Researcher: A methionine lies among strands rich in valine and leucine, with charged residues nearby, on our target, a cupin domain-containing protein from Dysgonomonas. The binder is a nanobody, numbered sequentially rather than by an antibody scheme.

Target: MDKISSKPFFISNQEPVYTIDKGVTRQFIGYTNDLMTVKVMFEKGAIGYLHKHVHTQSAYIAAGKFEVMINGETKVLIAGDGFLAESNIEHGVVCLESGIIIDTFTPIRKDFYETIKE

Starting nanobody: QVQLVESGGGLVQPGRSLRLSCAASGYTISDSSMAWYRQAPGKQRELVASIYFDGEIDYADSVKGRFTISRDNGKNTVYLQMNSLKPEDTAVYYCNVRLRPYWGQGTQVTVSS

Predicted complex (target, then binder):
């Protein structure tokens, strides 16, 4: 397996912003083969549709307000809150107030890595 | 086994009203954001109205002031009250749990003189 490593610093106004879906954009904070952290920006009404993946995901709400469903249970989370989606646990979000979610995955989301240009 | 069943559509003259219903089973509608969408022939499906998990409501500009979304948690049902109907409102109307892009058969609304 090729060694994957981002640079050690993330300077948010210098890093590319990738469009993911309507009202959803992403920046890559840092990654290696073992993990990846991304910053995801949501406009009000934007949706992270229900999905699952083998990666364990730890998420932190950096700004805004989100309806978050984890394995069929729904809560409203605001800045300072977070959630855990263990491997293959279905989860999704609806953005109630424009905001930012910081997602960390282990292992790396190679599908996301392959979208990086440069 | 989540099911959302739309009803209340029909053929009406311009200026009239219809009330659509979306009855949910296997799912509690107060647990997430709900929405009404519509799709006219030859057009993309569009969001018409949303009622968010926290109770906030949004409408598409084309229906503001004419349509009202509501829910009755006791009946586990979402409604769309459609007043002052126009020929442009002709479409199949679908309700949806915002987090799941499920598209059933919907209910047909036809506005024609």
């Amino acid at each position: 397996m090729d060694k994957i490593s981002s640079k050690p610093f993330f300077i948010s106004n210098q890093e590319p912003v990738y469009t993911i879906d309507k009202g959803v954009t992403r920046q890559f904070i840092g990654y290696t083969n073992d993990l990846m952290t991304v910053k995801v920006m949501f406009e009000k009404g934007a949706i992270g549709y229900l999905h699952k993946h083998v990666h364990t995901q730890s998420a932190y709400i950096a700004a805004g307000k989100f309806e978050v469903m984890i394995n069929g249970e729904t809560k409203v989370l605001i800045a300072g809150d977070g959630f855990l989606a263990e491997s293959n646990i279905e989860h999704g979000v609806v953005c109630l107030e424009s905001g930012i979610i910081i997602d960390t995955f282990t292992p790396i989301r190679k599908d996301f890595y392959e979208t990086i240009k440069e | 086994q989540v099911q959302l069943v739309e009803s209340g559509g029909g053929l009406v003259q311009p200026g009239r009203s219809l009330r659509l219903s979306c009855a949910a089973s296997g799912y509690t509608i107060s647990d997430s954001s709900m929405a009404w969408y519509r799709q006219a022939p030859g057009k993309q499906r569009e969001l018409v109205a949303s009622i968010y998990f926290d109770g906030e409501i949004d409408y598409a500009d084309s229906v503001k002031g004419r349509f009202t979304i509501s829910r009755d948690n006791g009946k586990n049902t979402v409604y769309l009250q459609m007043n002052s109907l126009k020929p442009e409102d002709t479409a199949v109307y679908y309700c949806n749990v915002r987090l799941r892009p499920y598209w059933g058969q919907g209910t047909q609304v036809t506005v024609s003189s």

Modeller: Every structure and outcome here is computed, with nothing measured in an assay. Mutated residues are the nanobody's, and the partners they touch are the target's.

Researcher: Asp54 in CDR2 forms a salt bridge with target Lys65 and rests against Leu96. What does Asp54→Tyr do?

Modeller: It is predicted to impair binding greatly, and no reliable pose emerges. A bulky, neutral ring probably cannot replace the charge pairing.

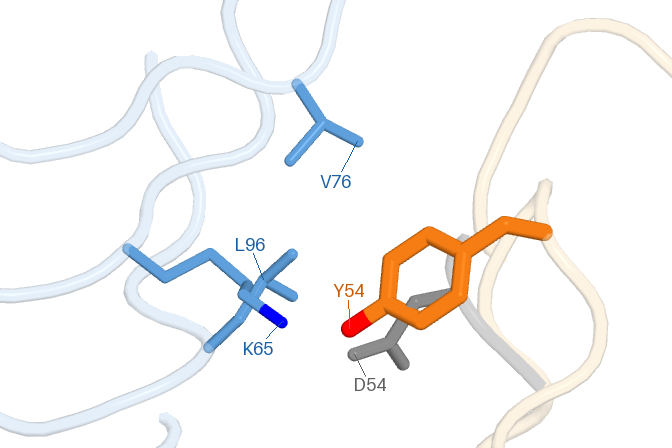
Asp54→Tyr near Lys65, Val76 and Leu96, with the old side chain gray, the new one orange and target residues blue. Throughout, dashed lines are the polar contacts of just the one model drawn; a bond that most other predictions lack is treated as absent in the text.

Researcher: Leu99 in CDR3 makes a backbone hydrogen bond with target Leu50 and nestles against Leu50, Met69, Gly92, Val93 and Val94. What about Leu99→Lys?

Modeller: Predicted affinity is far lower, with the placement uncertain. Burying a charge among those nonpolar residues is likely costly.

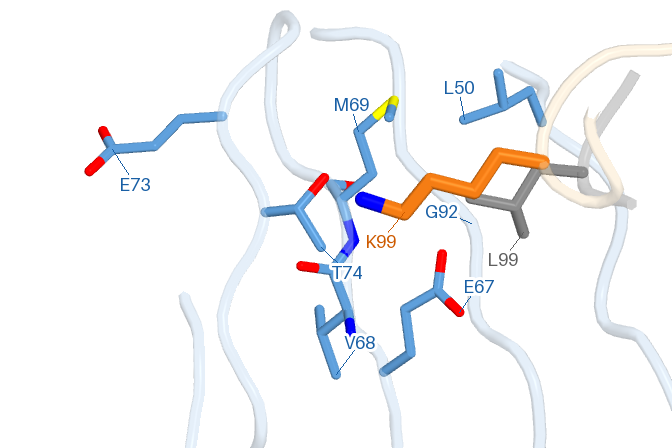
Leu99→Lys laid onto the earlier pose, near target Leu50, Met69 and Gly92.

Researcher: And Asp54→Gln, back beside Lys65?

Modeller: It ranks lower, without a dependable pose. Glutamine is polar but neutral, so both replacements suggest that the negative charge matters.

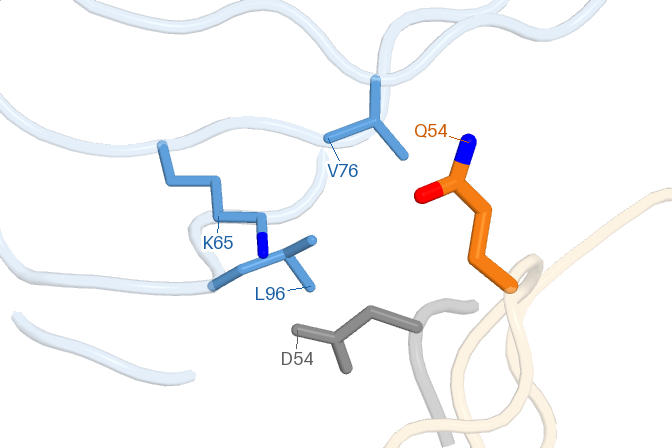
Asp54→Gln with target Lys65, Val76 and Leu96.

Researcher: Ser33 in CDR1 hydrogen-bonds to target Glu67 through both backbone and side chain. How does Ser33→Ala fare?

Modeller: The calculation favors it, making this the working design. Ala33 keeps the backbone bond, and the nanobody's Phe53 gains its own to Glu67, while its Glu56 loses a salt bridge with Lys44. Removing the hydroxyl may let Glu67 settle against the binder's backbone.

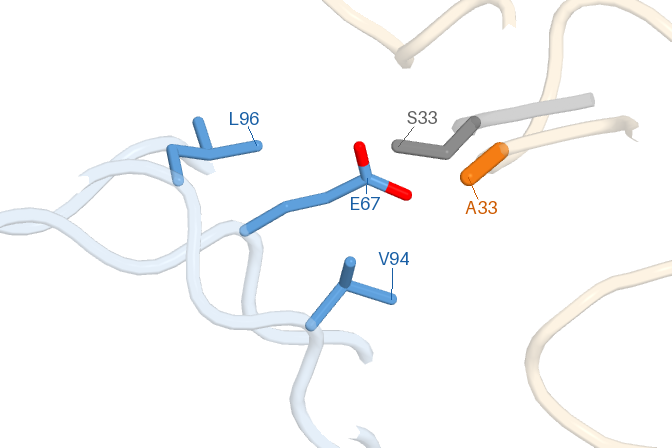
Ser33→Ala beside target Glu67, Val94 and Leu96.

Researcher: What happens with Leu99→Tyr, in the nonpolar patch between Leu50 and Val94?

Modeller: That design ranks far lower and has no trustworthy pose. The ring may be too large, and its hydroxyl hard to bury.

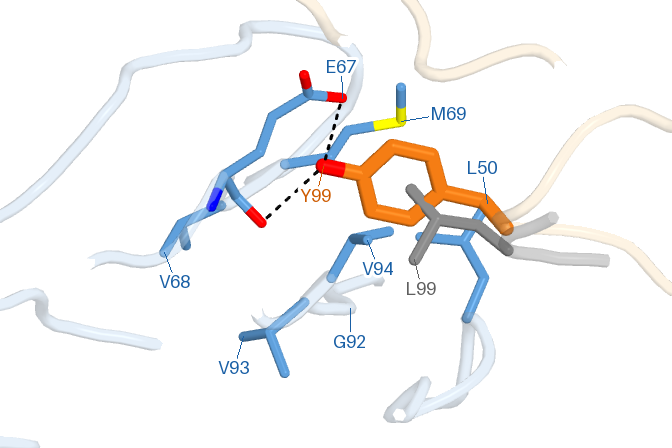
Leu99→Tyr among target Leu50, Met69, Val93 and Val94.

Researcher: Asp31 in CDR1 makes a backbone hydrogen bond to target Thr74, and Leu99 still occupies its patch. What about Asp31→Thr/Leu99→Ile?

Modeller: The pair is predicted to improve binding and becomes the working design. Both backbone bonds persist, and Ile99 keeps leucine's neighbors except Met69. Its branched shape may suit the patch, or shedding a negative charge may help near Glu67, but neither mutation can be credited alone.

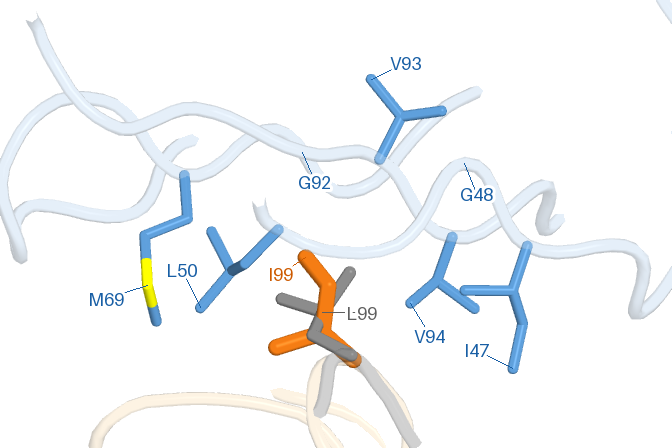
Leu99→Ile among target Leu50, Met69, Gly92, Val93 and Val94.

Researcher: Tyr52 in CDR2 lies against target Val94 and Leu96. What comes of Tyr52→Phe?

Modeller: It is strongly disfavored by the calculation. Phe52 touches the same residues, so the contacts leave this unexplained, though the hydroxyl seems to matter.

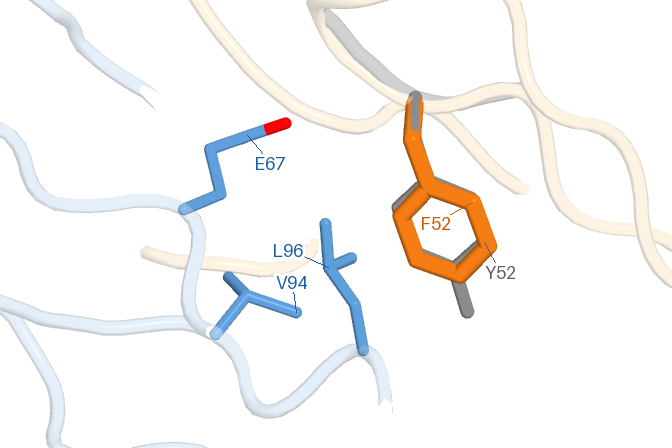
Tyr52→Phe with target Glu67, Val94 and Leu96.

Researcher: Besides its backbone bond, Phe53 leans on target Glu67 and Thr74. How about Phe53→Trp?

Modeller: Predicted affinity falls sharply, and the pose is unresolved. The larger ring may not fit against these strands.

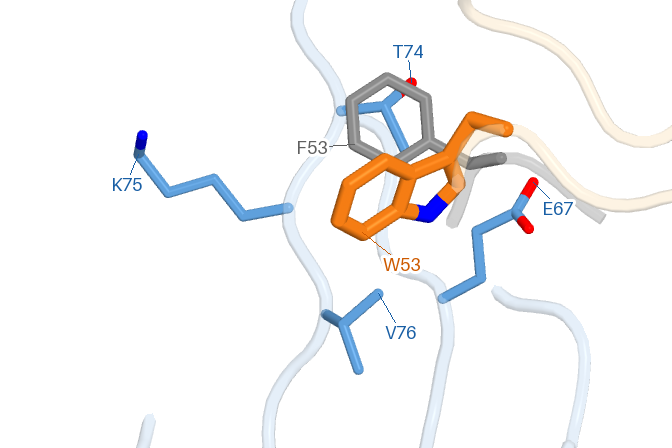
Phe53→Trp laid onto the earlier pose, near target Glu67, Thr74 and Val76.

Researcher: Arg98 in CDR3 hydrogen-bonds to the backbone of target Gly45 and touches Ile47. What if it changes along with that phenylalanine, as Phe53→Tyr/Arg98→Ser?

Modeller: The design ranks much lower, with no convincing placement. The added hydroxyl could disturb the fit at 53, or serine could leave Ile47 uncovered; the effects cannot be separated.

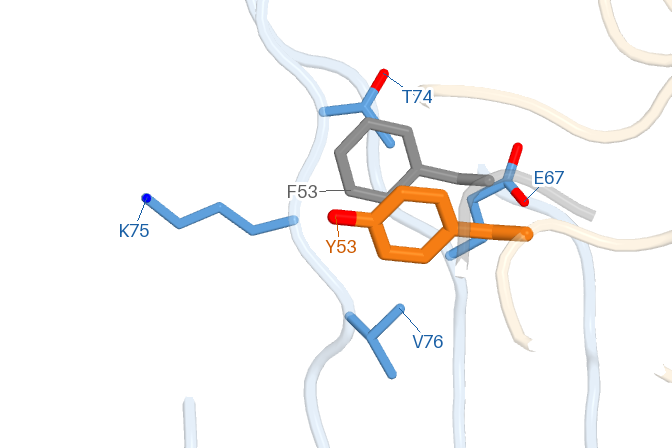
Phe53→Tyr near target Glu67, Thr74 and Val76.

Researcher: In the working design, Asp58 of CDR2 pairs with target Lys44, while Arg100 of CDR3 pairs with Glu90 and rests on Leu50. What does Asp58→Thr/Arg100→Tyr give?

Modeller: It is predicted to impair binding severely, and the pose is unreliable. Both mutations remove a salt bridge partner, so either could be responsible.

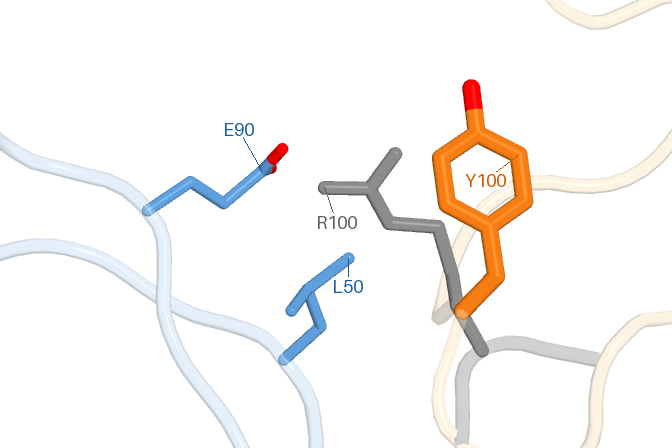
Arg100→Tyr beside target Leu50 and Glu90.

Researcher: And Asp58→Val alone, opposite Lys44?

Modeller: The calculation heavily disfavors it. Val58 makes no consistent target contact, and the bridge between the nanobody's Glu56 and Lys65 also disappears. The aspartate may help hold CDR2 against both lysines.

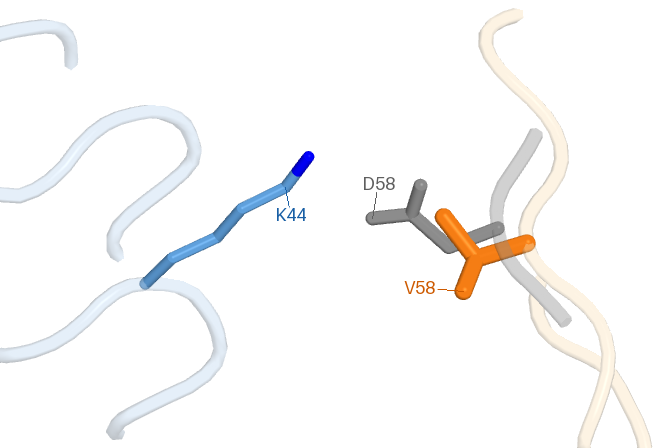
Asp58→Val near target Lys44.

Researcher: What about Tyr52→Asp, where the ring covers Val94 and Leu96?

Modeller: Predicted affinity is much lower, and no clear pose forms. A short, charged side chain probably suits that nonpolar surface poorly, especially near target Glu67.

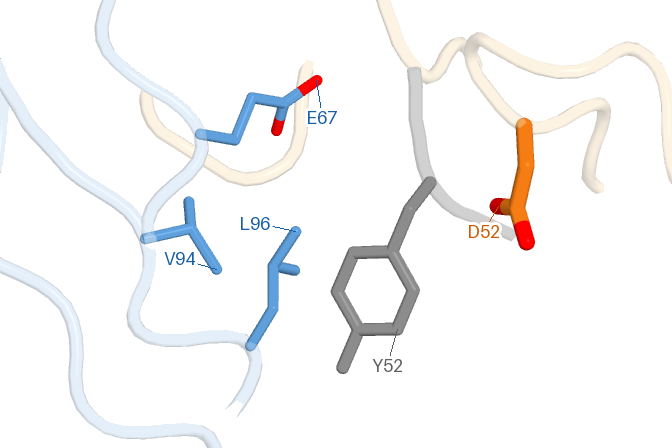
Tyr52→Asp with target Glu67, Val94 and Leu96.

Researcher: Ile99 sits against Leu50, Gly92, Val93 and Val94. How does Ile99→Phe compare?

Modeller: It ranks lower. Phe99 keeps those contacts and the backbone bond, and also reaches Glu67, Met69 and Thr74, but the nanobody adopts a different pose. As with tyrosine, the ring may be too bulky for the original fit.

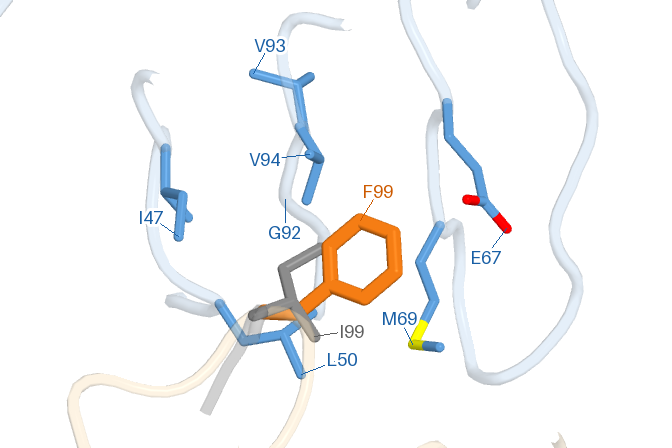
Ile99→Phe among target Leu50, Glu67, Met69 and Val94.

Researcher: What of Arg98→Met, at the residue touching Gly45 and Ile47?

Modeller: Predicted affinity is higher, so the mutation joins the working design. Met98 gives up the Gly45 hydrogen bond but lies against both Ile47 and Val94. A long, nonpolar side chain plausibly suits this surface better than a charged one.

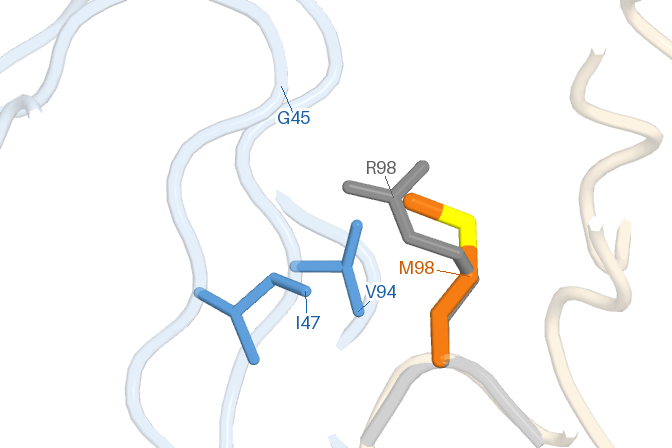
Arg98→Met beside target Gly45, Ile47 and Val94.

Researcher: Tyr52 still covers Val94 and Leu96, and Arg100 still meets Leu50 and Glu90. What about Tyr52→Leu/Arg100→Ala?

Modeller: Together they rank far lower. Leu52 retains only Leu96, while Ala100 loses the salt bridge and just grazes Tyr49 and Leu50. Either shortened side chain could account for it.

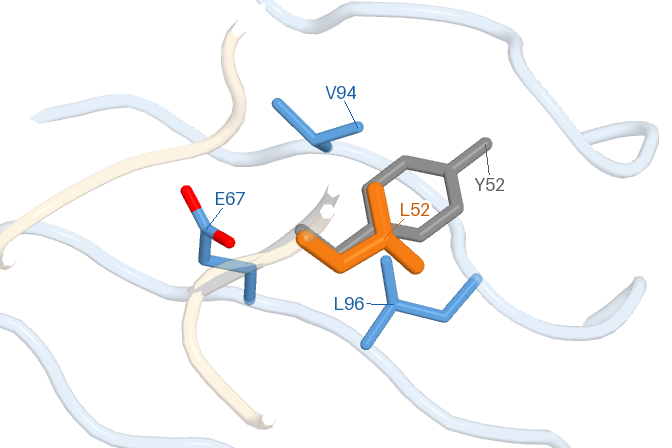
Tyr52→Leu with target Glu67, Val94 and Leu96.

Researcher: Ser32 in CDR1 only brushes target Glu67, Met69 and Thr74. What does Ser32→Ile do?

Modeller: It is predicted to impair binding markedly, although Ile32 now presses against Met69. That contact does not explain the result; perhaps the branched side chain distorts CDR1.

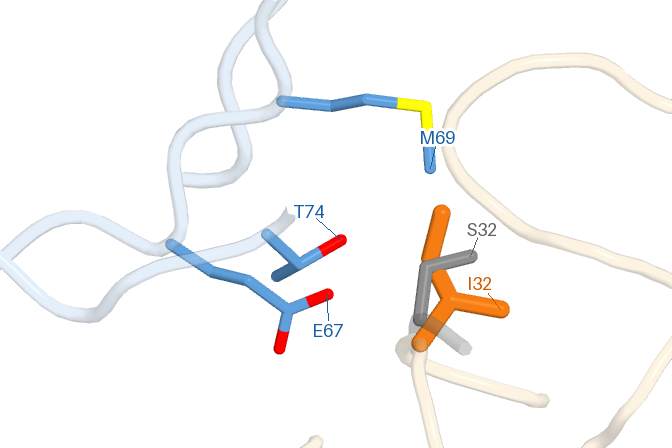
Ser32→Ile near target Glu67, Met69 and Thr74.

Researcher: And Arg100→Tyr by itself, next to Leu50 and Glu90?

Modeller: It is strongly disfavored by the calculation. Tyr100 loses both partners and only skims Tyr49. Elsewhere on the nanobody, Ile99 trades Val94 for Ile47, and Asp54 loses its bridge to Lys65. The arginine may therefore help position the whole interface.

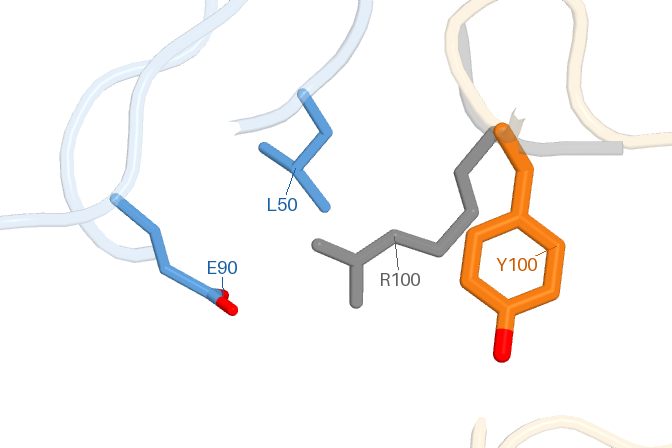
Arg100→Tyr with target Leu50 and Glu90.

Researcher: Which design ranks highest overall?

Modeller: The one carrying Asp31→Thr/Ser33→Ala/Arg98→Met/Leu99→Ile. It ranks far higher than the start, with moderate confidence in its predicted interface.

Final nanobody: QVQLVESGGGLVQPGRSLRLSCAASGYTISTSAMAWYRQAPGKQRELVASIYFDGEIDYADSVKGRFTISRDNGKNTVYLQMNSLKPEDTAVYYCNVMIRPYWGQGTQVTVSS

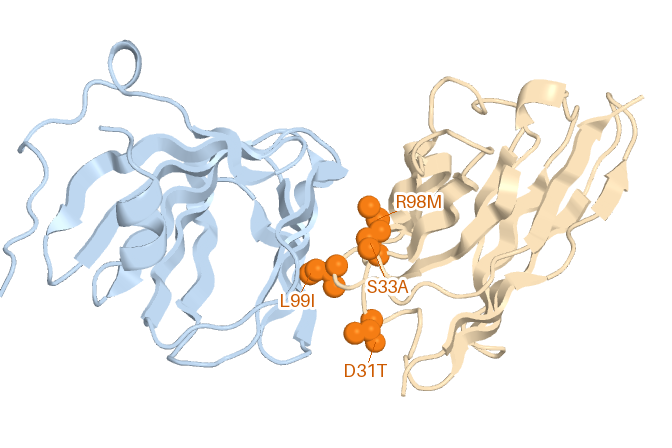
The final complex, with the target pale blue, the nanobody pale orange and side chains that differ from the start as orange spheres.

Researcher: So what does this target want from a binder?

Modeller: The predictions favor a nonpolar, nonaromatic core in CDR3: methionine at 98 over target Ile47 and Val94, and isoleucine or leucine at 99 between Leu50 and Val94. In CDR2 they favor tyrosine at 52 over Val94 and Leu96, and phenylalanine at 53 against Glu67 and Thr74.

Around that core, they favor complementary charges: binder Asp54 and Glu56 facing Lys65, Asp58 facing Lys44, and Arg100 facing Glu90. Backbone hydrogen bonds tie binder positions 31 to Thr74, 33 and 53 to Glu67, and 99 to Leu50, with alanine preferred to serine at 33.

The changes to avoid, by these calculations, are lysine or a ring at 99, extra bulk at 32 or 53, losing the tyrosine at 52, and neutralizing 54, 58 or 100.